# Tuning a nanobody against archaeal ribosomal protein eS17

The target was the archaeal small ribosomal subunit protein eS17.

Target sequence: MGNIRQTYIKRVAIDLIRHYPNDFNGDFANNKRKVLELTDLGVPVEGGEYHATYKKLANRIAGYTVRYVKRKRGT

Starting nanobody, numbered sequentially along the chain: QVQLVESGGGLVQPGGRLRLSCAASGFPFIFWPMQWYRQSPGTERELVAAISGIIGRTDYGDSVKGRFTISRDNAKTTVYLEMNSLKPEDTATYYCSAKLSRRRYWGRGTQVTVSS

This is the structural model for those sequences.
Amino acid sequence: MGNIRQTYIKRVAIDLIRHYPNDFNGDFANNKRKVLELTDLGVPVEGGEYHATYKKLANRIAGYTVRYVKRKRGT
Amino acid sequence: QVQLVESGGGLVQPGGRLRLSCAASGFPFIFWPMQWYRQSPGTERELVAAISGIIGRTDYGDSVKGRFTISRDNAKTTVYLEMNSLKPEDTATYYCSAKLSRRRYWGRGTQVTVSS
């Protein structure tokens, strides 16, 4: 995987919110679940949940979605 | 609705080259892996090449490593397969595929024929 640039993480997060504006909010746990559900970062597991193969990357993207939502929507 | 439309197939001599394209629509292309598969009459479809969405990794079938290159253009929502040093055994229908969470989608295919 190598070193992932911060600008890439920001772009992915913003693109996710643009495609799925109602799925992301100010809650990290919600947003991480959505990152895993809506991209190839998550692998489906039993019970309709998703497992993160690239945990650091998923966490960084989800974290930025939380910051973006709070900044842009005041939540 | 998901649509995958392949193009670029044709008849080529051994040692030749072709570039296949797959125009994708109806889903958030940049988040999902794309693949090329191929199938010859009387055989099962086999994976030729795969490219991840977010992670940026590629993978190839053993018989095409070093000869084929998969790439994607996220702005055009298009996946490519550059095929070099083509052999008669590469003759097949080539299918574009997208795996979205628990579902896989297929294009209708484009024929590649390598004949001396």

All structures and binding effects here were predicted by a computer model, not measured.

## The binder's loops near target Asp40, Tyr54 and Tyr50

The first mutant, P33K, replaced a CDR1 proline that rested against the target's Asp40. It ranked far better than the starting nanobody and became the best design so far. Lys33 only grazed Asp40, and the binder's Arg57 lost its hydrogen bond to target Tyr54. A positive charge near the acidic Asp40 may have helped, as may a freer backbone, but the contacts alone did not explain the gain.

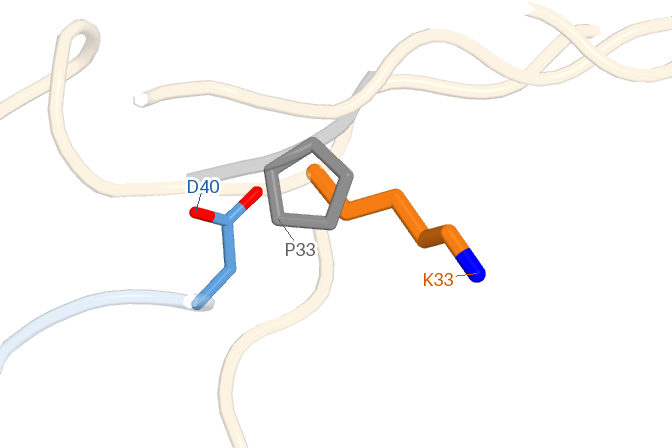
P33K beside target Asp40, with the old side chain in gray, the new one in orange and target residues in blue. Only one of the repeated predictions is pictured each time, with dashes for its possible hydrogen bonds; the description keeps to bonds found in a majority of the models.

Next came R57D in CDR2, where the arginine now made only glancing contact with the target's Tyr54. The predicted effect was neutral, and Arg57 stayed. Asp57 formed a hydrogen bond to that tyrosine, but such a bond may gain little when both partners could bond to water instead.

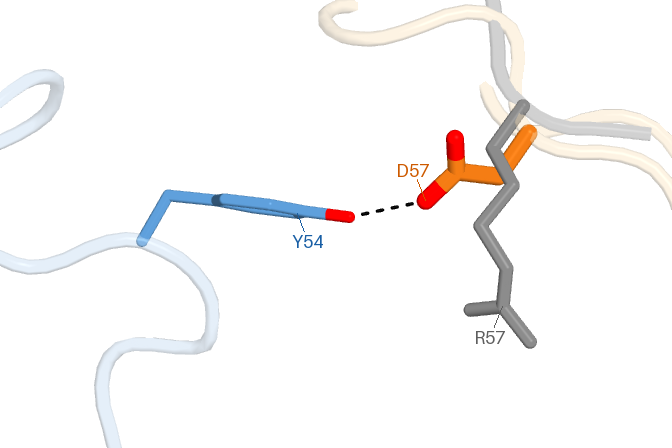
R57D and the target's Tyr54.

S101G removed a CDR3 side chain that brushed the target's Pro44 and Tyr50. This mutant outperformed the best design so far in silico and was carried forward along with Lys33. Gly101 kept just a faint touch on Pro44. With no new contact to credit, one possibility is that glycine let the loop settle more comfortably.

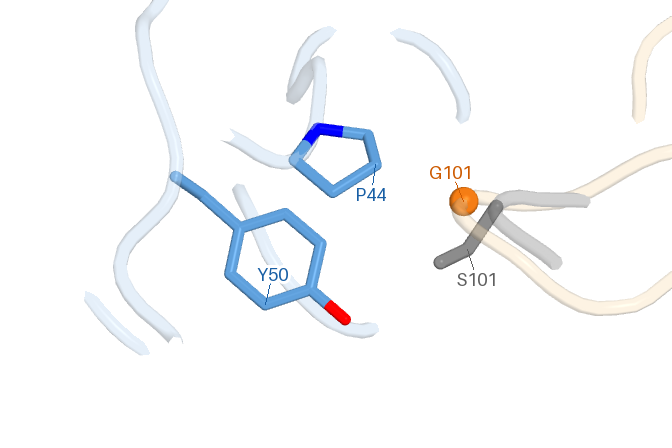
S101G with target residues Pro44 and Tyr50.

## CDR2 between target Tyr8 and Asp40

The binder's Ile54 packed against target Val12, Thr39 and Leu41, while its backbone hydrogen-bonded to Tyr8 and Asp40. I54A trimmed it to a methyl group. The predicted effect was strongly negative, so isoleucine remained. Ala54 kept the backbone bonds and the Leu41 contact but no longer reached Val12 or Thr39. Its neighbor Ile55 came off Leu41, although new hydrogen bonds appeared from binder Ser52 to Asp40 and from the Ile55 backbone to Tyr8. These apparently could not replace a well-fitted hydrophobic side chain.

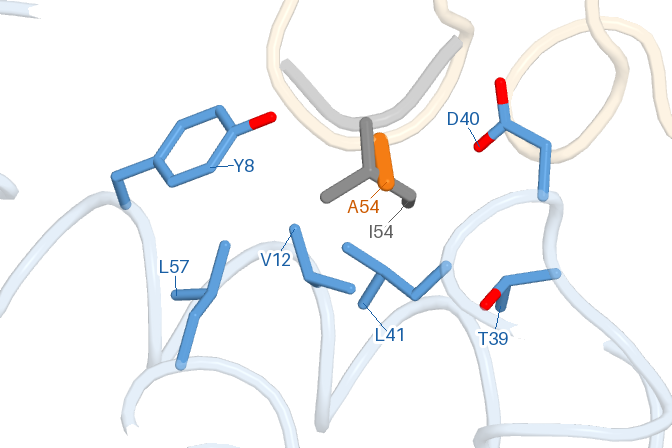
I54A among target Tyr8, Val12, Thr39, Asp40 and Leu41.

G53R put a long, charged side chain on the adjacent glycine, whose backbone hydrogen-bonded to target Asp40. It ranked far worse and was dropped. Arg53 preserved its own backbone bond, but the one from Ile54 to Asp40 disappeared. A side chain here probably disturbed the turn, outweighing any attraction between arginine and aspartate.

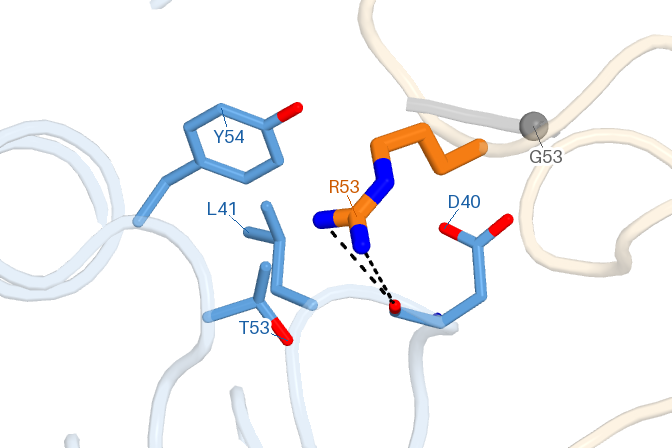
G53R near target Asp40, Leu41, Thr53 and Tyr54.

## CDR1 against the target helix

Phe31 of CDR1 lay against the target's helical Asp15, Leu16 and His19, as well as Tyr20 and Thr39, and made a backbone-to-backbone hydrogen bond with Asp40. F31W enlarged its ring. The mutant underperformed badly in silico and was set aside. Trp31 retained all those contacts, while binder Ile30 slipped off Asp15 and Ile55 off Leu57. The larger ring may have nudged the loops out of place, though the contacts gave little sign of so large a penalty.

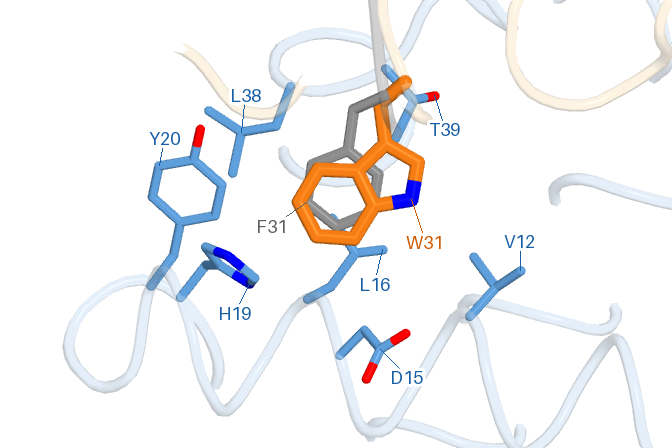
F31W with target Asp15, Leu16, His19, Tyr20 and Thr39.

F31M exchanged the same ring, wedged between the helix and Thr39, for a flexible hydrophobic chain. It ranked worse, leaving Phe31 in place. Met31 held Asp15, Leu16, Thr39 and the backbone bond, but lost His19 and Tyr20. Binder Ile30 moved from Asp15 to Tyr8, and Ile54 left Thr39. Methionine seemed to fill part of the site without providing a flat face for the target's aromatic residues.

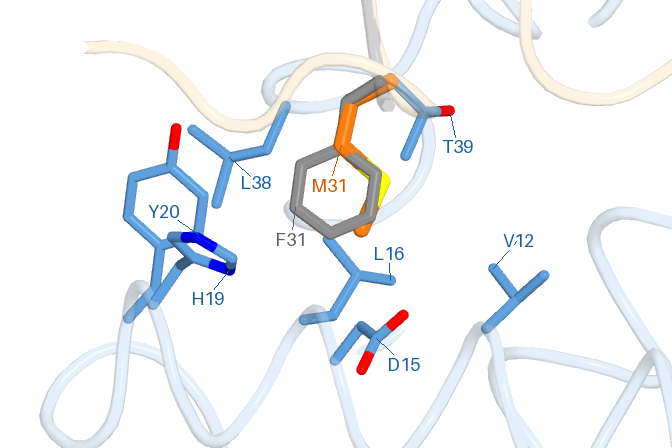
F31M in the site lined by target Asp15, Leu16, His19, Tyr20 and Thr39.

## The CDR loops around target residues 37 to 41

In CDR3, Leu100 covered the target's Leu38, Thr39 and Asp40. L100H made it a polar ring. The predicted effect was heavily negative, and leucine was retained. His100 hydrogen-bonded to the backbone of Glu37 and Leu38, but packed only against Leu38. Broad nonpolar coverage of this stretch appeared to be worth more than the added polar bonds.

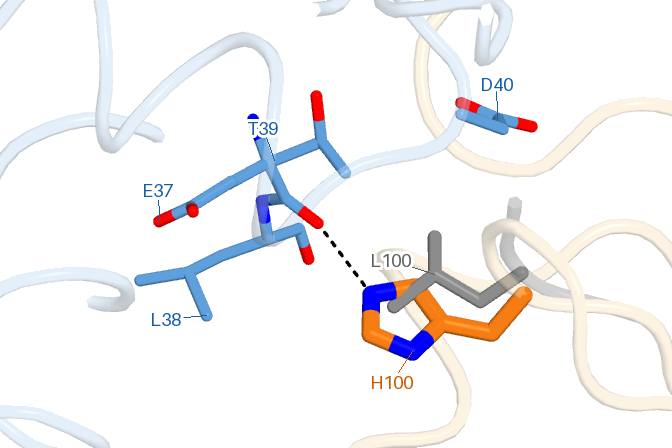
L100H alongside target Glu37, Leu38, Thr39 and Asp40.

I54Y introduced an aromatic side chain where the binder's isoleucine nestled among target Val12, Thr39 and Leu41. This mutant ranked far below the best design so far and went no further. The new tyrosine packed only on Val12, and the backbone bonds to Tyr8 and Asp40 were gone. Since alanine had also fared poorly, the site seemed to need a particular size and shape.

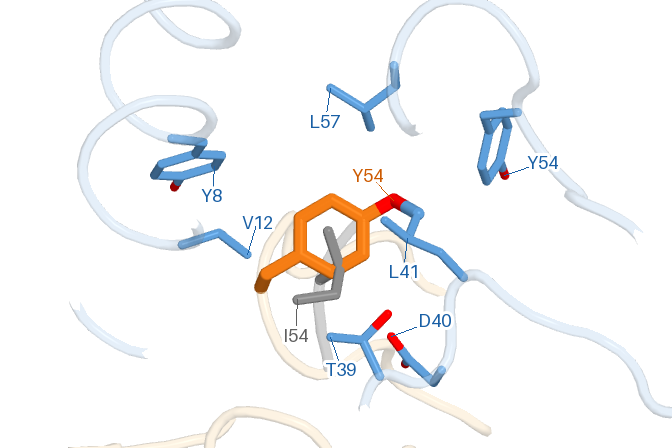
I54Y with target Tyr8, Val12, Thr39, Asp40 and Leu41.

F31L placed a branched aliphatic residue where the binder's phenylalanine bridged the target helix and the Asp40 loop. It underperformed by a wide margin in silico and was discarded. Leu31 packed on Leu16 alone and lacked the backbone bond to Asp40. Elsewhere in the binder, Ile30 switched from Asp15 to Tyr8, Leu100 lost Asp40 and Arg102 lost Pro44. Those distant losses suggested that Phe31 helped seat the whole nanobody.

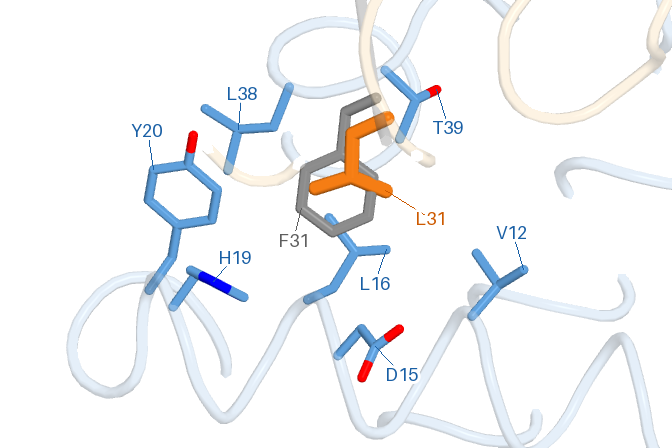
F31L facing target Val12, Asp15, Leu16, His19 and Tyr20.

Ile55 of CDR2 leaned on the target's Leu41, Tyr54 and Leu57, and I55L swapped it for its isomer. The ranking was essentially unchanged, so Ile55 stayed. Leu55 gave up Leu41 but still packed against Tyr54 and Leu57. This hydrophobic patch evidently tolerated a change in branching.

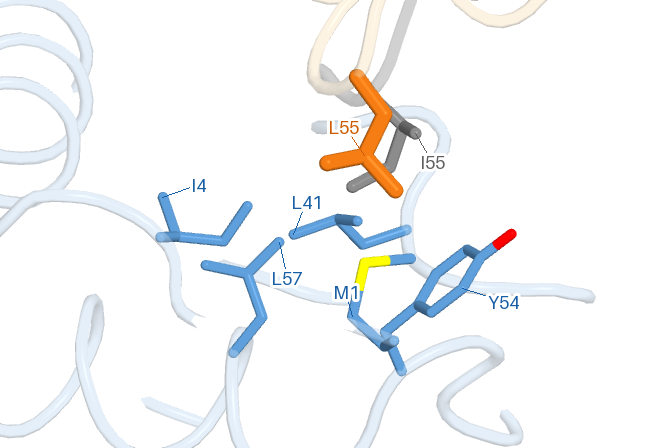
I55L next to target Leu41, Tyr54 and Leu57.

G53L added a hydrophobic side chain to the binder glycine whose backbone bonded to target Asp40. The predicted effect was negative, and glycine was kept. The Leu53 backbone bonded to Tyr8 instead, and Ile54 again lost its bond to Asp40. Binder Lys33, Ser52 and Ile55 picked up contacts with Asp40, but Ile55 left Leu41 and Leu57. As with arginine, the likely problem was a rearranged CDR2 turn.

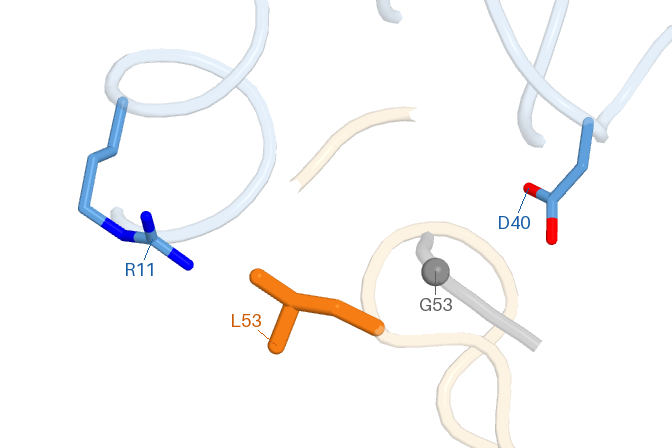
G53L with target Arg11 and Asp40.

## The target helix and the neighboring loop

F31I put a β-branched residue in place of the binder ring that spanned target Asp15, Leu16, His19, Tyr20 and Thr39. It ranked far worse and was not adopted. The nanobody shifted on the target, with Ile31 touching Val12, Asp15 and Leu16 and losing the backbone bond to Asp40. Among other changes, binder Ile55 came off Leu57 and Leu100 off Leu38. Hydrophobicity alone seemed insufficient at position 31, where the shape of the phenyl ring probably mattered.

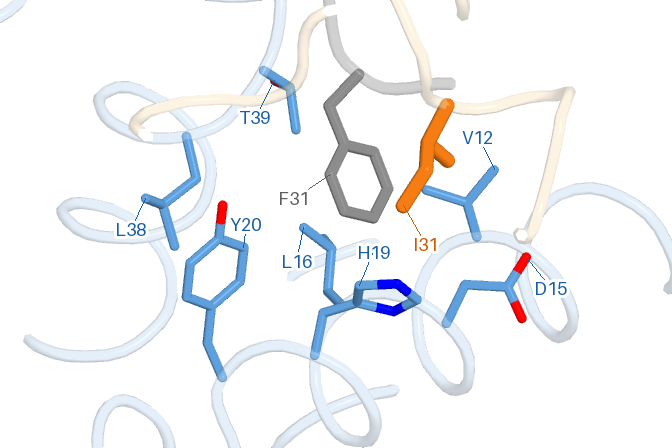
F31I among target Val12, Asp15, Leu16, His19, Tyr20 and Thr39.

I54F substituted a purely nonpolar ring for the binder isoleucine that contacted target Val12, Thr39 and Leu41. In silico, it underperformed severely, and Ile54 remained. Phe54 reached Val12 and Leu41, and binder Arg57 now packed on target Tyr54, but the Thr39 contact and the backbone bonds to Tyr8 and Asp40 were lost. Tyrosine had broken the same bonds, which pointed to ring bulk rather than the hydroxyl group as the cause.

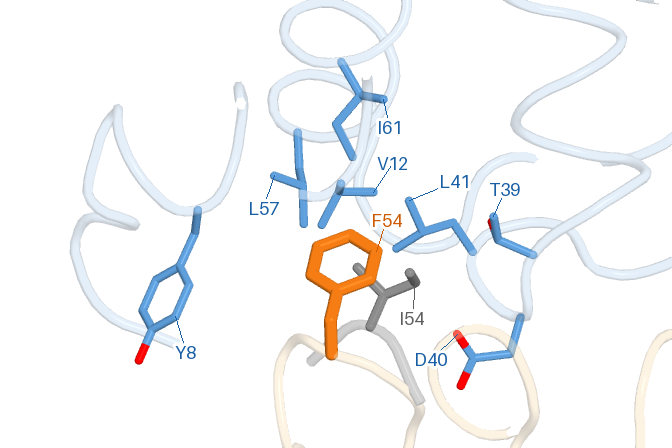
I54F with target Tyr8, Val12, Thr39, Asp40 and Leu41.

L100K brought a positive charge to the CDR3 position lying over target Leu38, Thr39 and Asp40. The mutant ranked much worse and was left behind. Lys100 lost that packing and merely skimmed Tyr20, while binder Ile55 lost Leu57. Together with the histidine result, this suggested that the position needed a nonpolar side chain despite the acidic residues nearby.

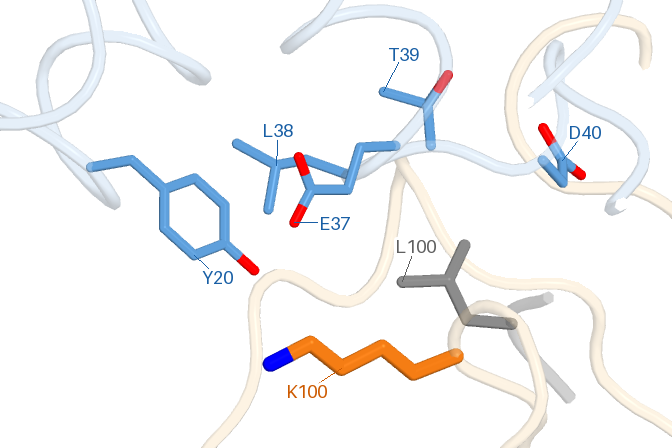
L100K near target Tyr20, Glu37, Leu38, Thr39 and Asp40.

I30Q made a CDR1 residue polar where isoleucine had pressed against the target's Asp15. The predicted effect was positive, and the substitution was kept. Gln30 touched Asp15 and His19 only lightly. An amide plausibly suited this polar part of the helix better than a hydrocarbon beside a carboxylate, although no new hydrogen bond appeared to support that reading.

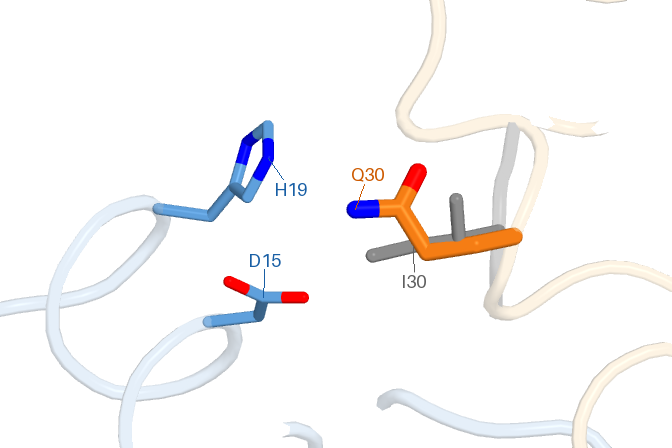
I30Q beside target Asp15 and His19.

## What eS17 wants from a binder

The best design overall carried I30Q/P33K/S101G. It ranked far better than the starting nanobody, and its interface was predicted with confidence.

Final sequence: QVQLVESGGGLVQPGGRLRLSCAASGFPFQFWKMQWYRQSPGTERELVAAISGIIGRTDYGDSVKGRFTISRDNAKTTVYLEMNSLKPEDTATYYCSAKLGRRRYWGRGTQVTVSS

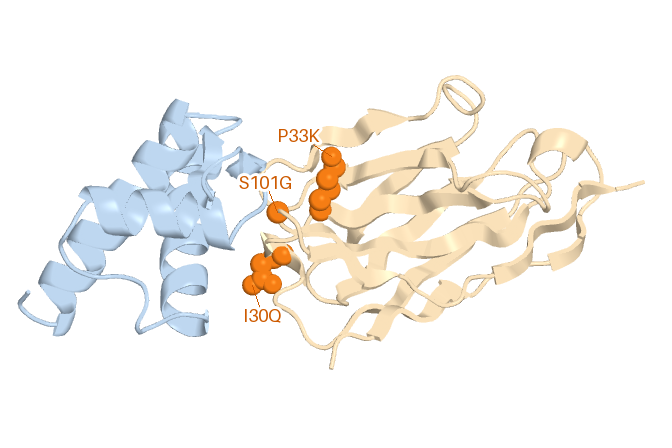
The final complex, with the target in pale blue, the binder in pale orange and the side chains that differ from the start as orange spheres.

The predictions favored a closely fitted core around the target's Asp15–Tyr20 and Leu38–Leu41 stretches. In the binder, that meant phenylalanine at 31 to span the helix and loop, glycine at 53 and isoleucine at 54 to preserve the backbone bonds to Asp40 and Tyr8, and leucine at 100 to cover Leu38, Thr39 and Asp40. Position 55 accepted isoleucine or leucine against target Tyr54 and Leu57. Binder Pro28, on His19 and Tyr20, and Arg102, on Pro44 and the Val45 backbone, completed the modelled interface but were never varied.

The predicted gains came at positions that ended up in only light contact with the target: glutamine at 30, lysine at 33 and glycine at 101. Position 57 did equally well with arginine or aspartate. The predictions argued against larger or aliphatic replacements for Phe31, bulky side chains at 53, shrinking Ile54 or making it aromatic, and trading the nonpolar packing of Leu100 for hydrogen bonds or charge.